# A nanobody against a Corallococcus PilZ domain-containing protein

The nanobody covers a patch of strands and loops on a PilZ domain-containing protein from Corallococcus, where nonpolar side chains lie among several arginines.

Target: MHLPRAVPRFEHRLAVRLRGMLPLYTRDVSASGFCAEMLQPMKAGDLVEGALLLGDEEVPFQARVMWSRRSAGERTRGRCGVRFVTIGEDFQRRLEAFRRLQGRRLIRWFT

Starting nanobody: QVQLQESGGGLVQAGESLRLSCAASGGTGPPDAMGWFRQAPGKEREFVASIMGPPPSTYAMDFVKGRFTISRDNSKNTLYLQMNSLKPEDTAVYYCAAVIIPPTGDPSEVLYYWGQGTQVTVSS

Numbering runs sequentially along each chain, without an antibody scheme. All structures and effects on binding are computer predictions, not laboratory measurements. Each trial modifies the current lead, initially the starting nanobody.

## Trial 1

Problem: What does Val99→Met + Glu109→Lys do in CDR3?

Solution: The variant ranks far worse and cannot be placed confidently. Val99 normally rests on target Leu22 and Tyr25, while Glu109 grazes target Arg13 and Arg77. Crowding by methionine or repulsion of lysine could be responsible.

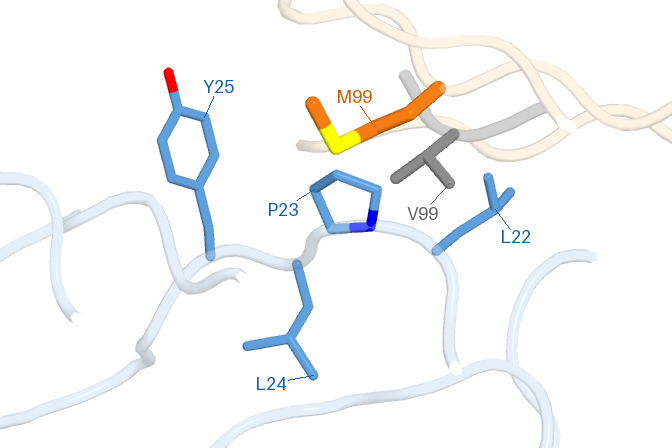
Val99→Met beside target Leu22, Pro23 and Tyr25, with the old side chain gray, the new one orange and target residues blue. Each close-up shows one of several predicted models, with close polar atoms joined by dashes; the text counts only contacts that most of the models share.

## Trial 2

Problem: How does Asp32→Met + Glu109→Ala fare?

Solution: It is a poorer predicted binder. In CDR1, Met32 gains packing and a backbone hydrogen bond with target Tyr25, but Ala109 has no lasting contact. Losing an acid near the target's arginines may outweigh the gain.

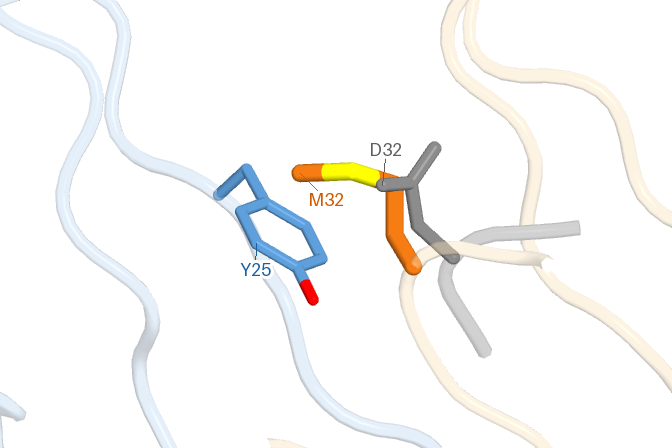
Asp32→Met beside target Tyr25.

## Trial 3

Problem: What follows from Ile101→Arg + Ser108→Asn in CDR3?

Solution: The modelled interface deteriorates sharply, leaving no reliable pose. Ile101 lies against target Tyr25, and Ser108 skims target Arg13 and Glu37. Another positive charge may suit this arginine-rich surface badly, though neither change is tested alone.

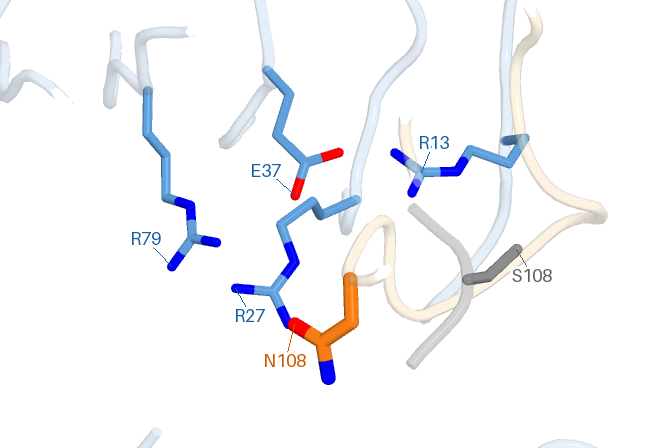
Ser108→Asn, overlaid on the earlier pose, with target Arg13, Arg27, Glu37 and Arg79.

## Trial 4

Problem: What happens with Val110→Phe + Tyr112→Leu in CDR3?

Solution: The pair scores below the current lead. Phe110 trades target Arg13 for Glu37 and Leu39. Leu112 gives up tyrosine's packing on target Met38, Leu39 and Arg77 and its hydrogen bond to the Glu37 backbone. Framework Phe47 and Trp114 also lose contacts, suggesting that the interface shifts.

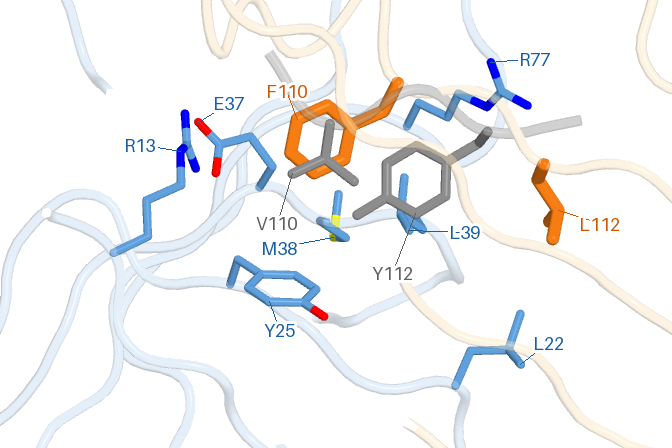
Val110→Phe + Tyr112→Leu with target Arg13, Glu37, Met38, Leu39 and Arg77.

## Trial 5

Problem: What is the effect of Tyr59→Glu + Val110→His?

Solution: This combination is expected to reduce affinity. In CDR2, Tyr59's packing on target Arg19 dwindles to a light touch. His110 lacks valine's contact with target Arg13 and its backbone hydrogen bond to Arg77. Either loss could matter.

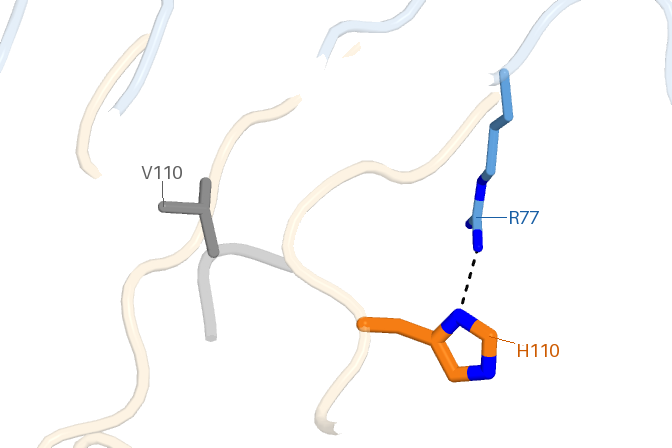
Val110→His near target Arg77, with the old binder overlaid on the new pose.

## Trial 6

Problem: Where does Gly35→Phe + Tyr59→Lys rank?

Solution: It ranks far worse, with no dependable pose. Gly35 in CDR1 sits just at target Leu22, perhaps leaving no room for a ring. Lys59 would also put a positive charge where tyrosine meets target Arg19.

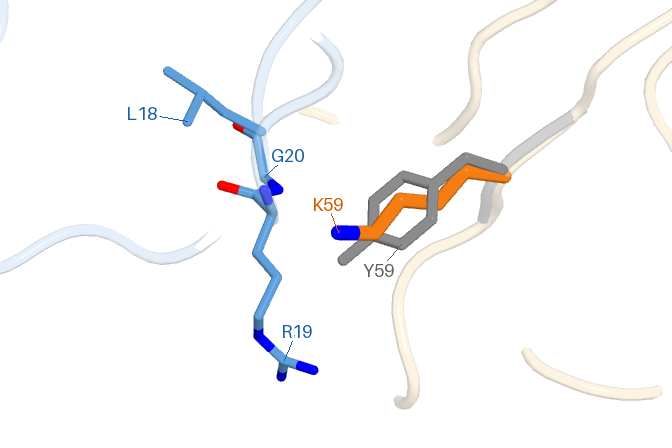
Tyr59→Lys, overlaid on the earlier pose, with target Leu18, Arg19 and Gly20.

## Trial 7

Problem: What does Tyr112→His do on its own?

Solution: It is a better predicted binder and becomes the current lead. Histidine keeps the packing on target Met38 and Leu39, drops the hydrogen bond to Glu37 and gains a backbone-to-backbone bond with Arg75. Binder Asp32 also settles against target Tyr25. The shorter ring may let the nanobody seat more comfortably.

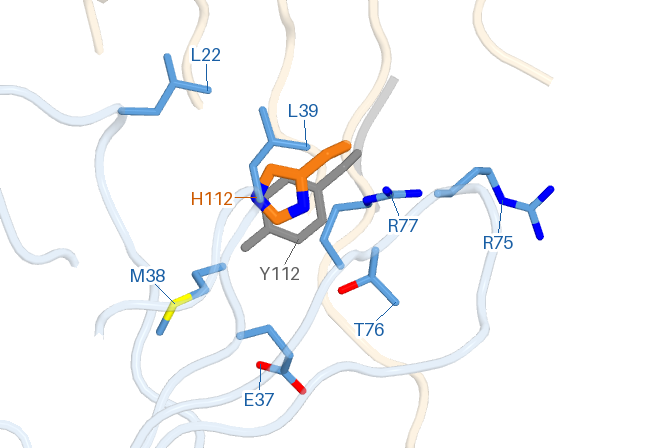
Tyr112→His with target Glu37, Met38, Leu39 and Arg75.

## Trial 8

Problem: How does Ser50→Met in CDR2 compare?

Solution: It scores far below the current lead, and its placement is uncertain. The small Ser50 fits against target Pro23, so methionine probably needs more space than this spot offers.

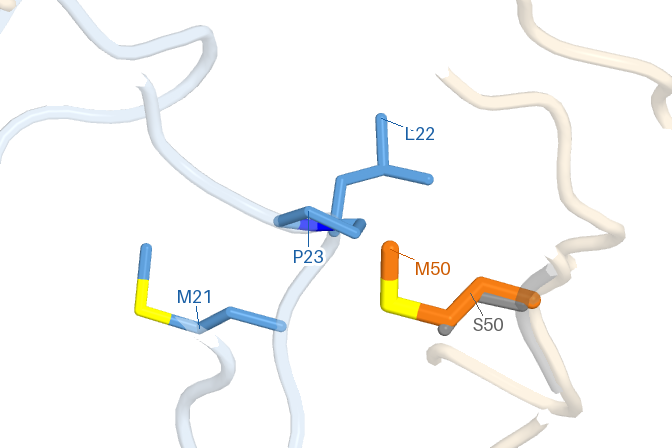
Ser50→Met, overlaid on the earlier pose, with target Met21, Leu22 and Pro23.

## Trial 9

Problem: What comes of Asp32→Asn + Val99→Ser?

Solution: The modelled interface improves, and both changes carry forward. Asn32 keeps aspartate's packing and backbone hydrogen bond with target Tyr25. Ser99 only brushes target Leu22, Pro23 and Tyr25, making less contact than valine. The contacts do not explain the gain, and neither change can be credited alone.

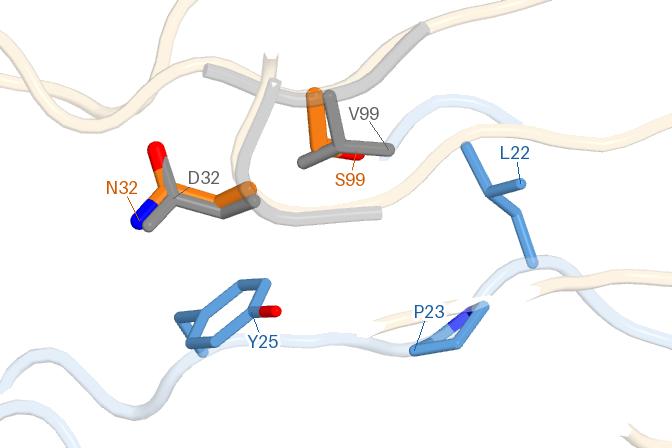
Asp32→Asn + Val99→Ser with target Leu22, Pro23 and Tyr25.

## Trial 10

Problem: How does His112→Phe fare?

Solution: It is expected to enhance affinity and becomes the current lead. Phenylalanine retains target Glu37, Met38 and Leu39, extends its packing to Leu22 and Arg77, and bonds backbone to backbone with Arg75. A nonpolar ring plausibly suits these leucines and methionine. Nearby, binder Ser108 gains a backbone hydrogen bond with target Arg27, although Glu109 loses a salt bridge to Arg77.

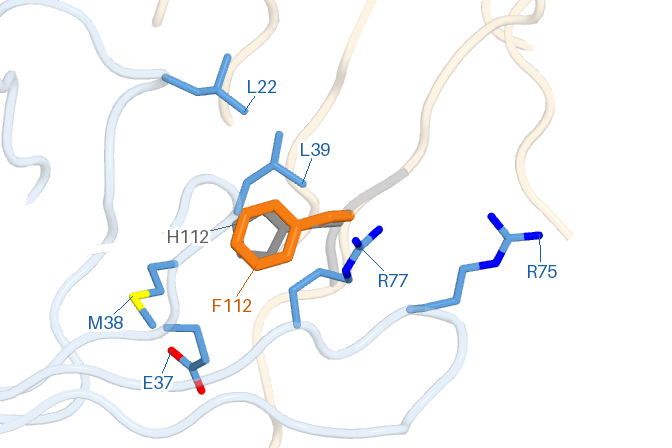
His112→Phe with target Leu22, Glu37, Met38, Leu39, Arg75 and Arg77.

## Trial 11

Problem: What does Ser99→Thr do?

Solution: The variant ranks worse. Threonine presses on target Tyr25, but binder Met52, Tyr59 and Glu109 lose contact with target Ala15, Arg17 and Thr76, respectively. Branched like the original valine, it may nudge the surfaces apart.

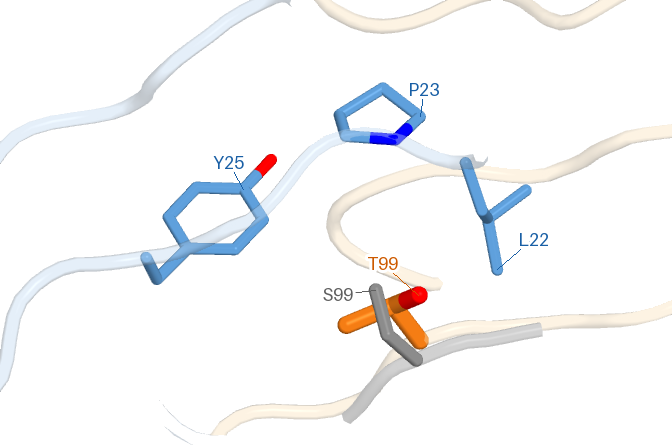
Ser99→Thr with target Leu22, Pro23 and Tyr25.

## Trial 12

Problem: What is the effect of Glu109→Asp?

Solution: Predicted binding is about the same, so Glu109 stays. Aspartate keeps the salt bridge to target Arg79 and adds one to Arg27, but remains near the like charge of Glu37. Either acid appears to serve.

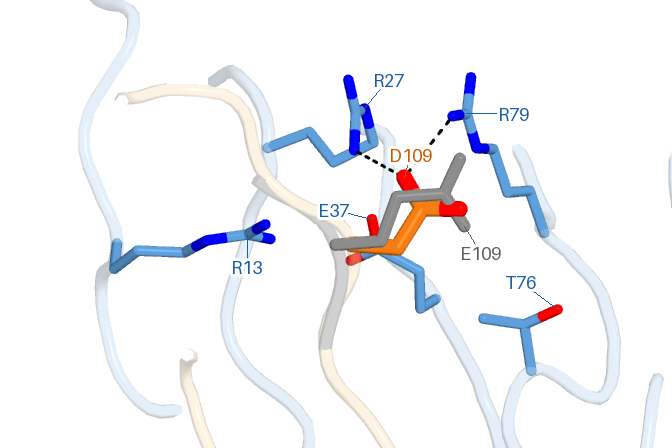
Glu109→Asp with target Arg27, Glu37, Thr76 and Arg79.

## Trial 13

Problem: Where does Pro55→Ile in CDR2 rank?

Solution: It ranks about level and is not kept. Neither side chain makes steady contact with the target. Binder Tyr59 loses its packing on target Arg19, at no evident cost.

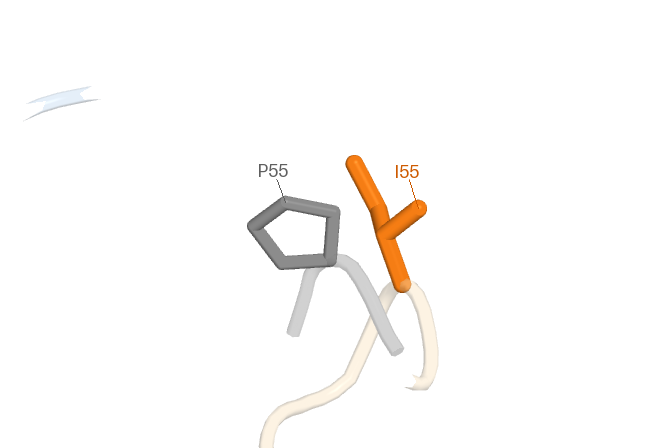
Pro55→Ile, with no target residue close enough to draw.

## Trial 14

Problem: What happens with Ala33→Ser in CDR1?

Solution: Expected affinity hardly moves, and Ala33 remains. Serine keeps the contact with target Pro23 and adds Tyr25, suggesting that either small side chain fits.

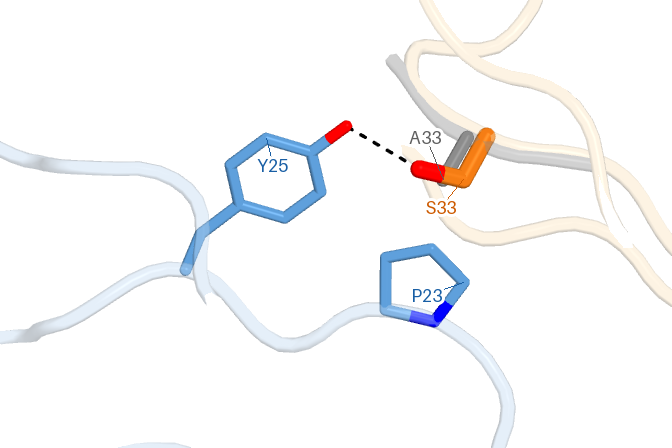
Ala33→Ser with target Pro23 and Tyr25.

## Trial 15

Problem: How does Ile100→Val in CDR3 compare?

Solution: It scores alongside the current lead, which stands. Neither residue engages the target consistently, so removing one carbon probably leaves the interface undisturbed.

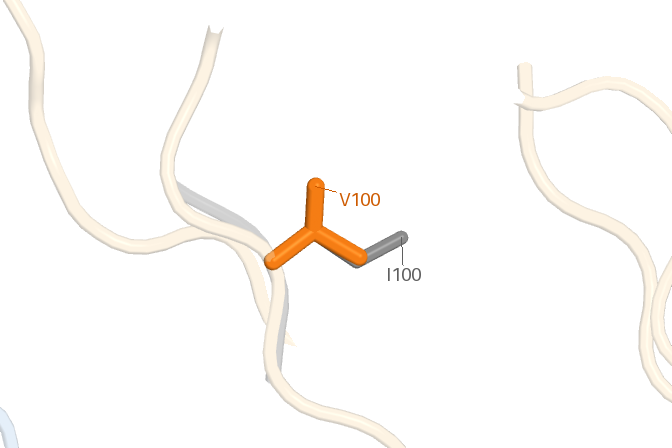
Ile100→Val, with no target residue near enough to show.

## Trial 16

Problem: What follows from Tyr113→Trp in CDR3?

Solution: The modelled interface is about as good, and Tyr113 stays. Both rings lie against target Arg75, and the larger brings no new partner. Binder Met52 loses contact with target Arg17.

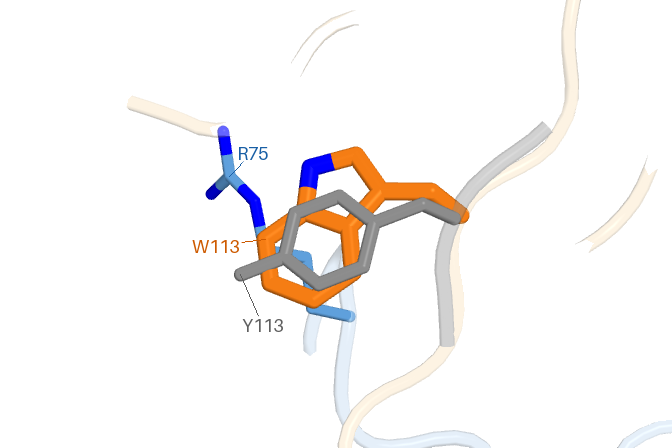
Tyr113→Trp beside target Arg75.

## Trial 17

Problem: What does Phe112→Tyr do?

Solution: It is a poorer predicted binder. Tyrosine restores the hydrogen bond to the target's Glu37 backbone but stops packing on Arg77. Binder Met52, Tyr59 and Glu109 also lose contact with target Arg17, Arg19 and Thr76, respectively. Accommodating the hydroxyl may cost more than its bond returns.

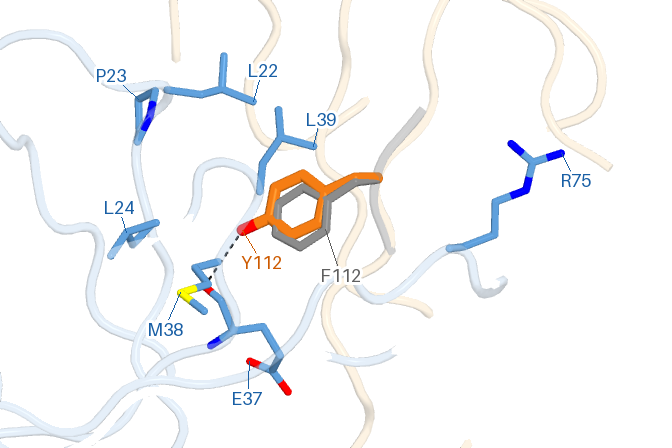
Phe112→Tyr with target Leu22, Glu37, Met38, Leu39 and Arg75.

## What this target wants

The best design, from trial 10, carries Asp32→Asn + Val99→Ser + Tyr112→Phe. It ranks far better than the start, with a confidently predicted interface.

Final nanobody: QVQLQESGGGLVQAGESLRLSCAASGGTGPPNAMGWFRQAPGKEREFVASIMGPPPSTYAMDFVKGRFTISRDNSKNTLYLQMNSLKPEDTAVYYCAASIIPPTGDPSEVLFYWGQGTQVTVSS

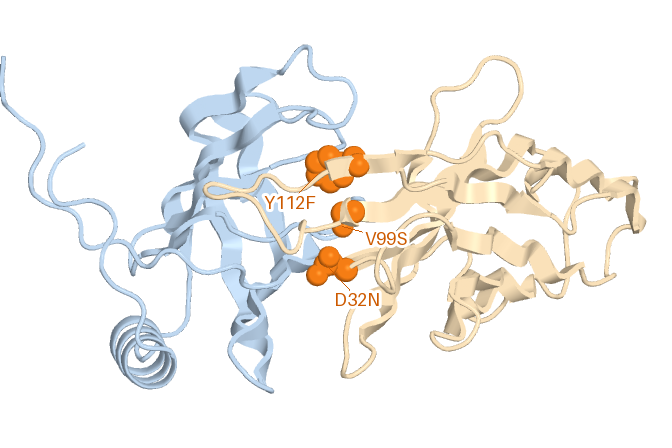
The final complex, with the target pale blue, the binder pale orange and side chains that differ from the start as orange spheres.

The predictions favor a nonpolar ring at binder position 112, against target Leu22, Met38 and Leu39: phenylalanine ranks above both histidine and tyrosine. Framework Phe37, Phe47 and Trp114, never varied here, also cover the target's two leucines.

Around target Pro23 and Tyr25, the models favor small side chains: serine at binder positions 50 and 99, and alanine or serine at 33. Asn32 and Ile101 flank Tyr25, while Met52, Ser57 and Tyr59 meet target Arg17. Either acid suits binder position 109, near target Arg79, and either tyrosine or tryptophan suits 113, against Arg75. The changes tried at 55 and 100 matter little.

The predictions argue against methionine at 50, threonine at 99 and a hydroxyl on the ring at 112. Added lysine or arginine, bulk at 35 and replacements for Val110 also look unfavorable, although that evidence comes only from paired changes.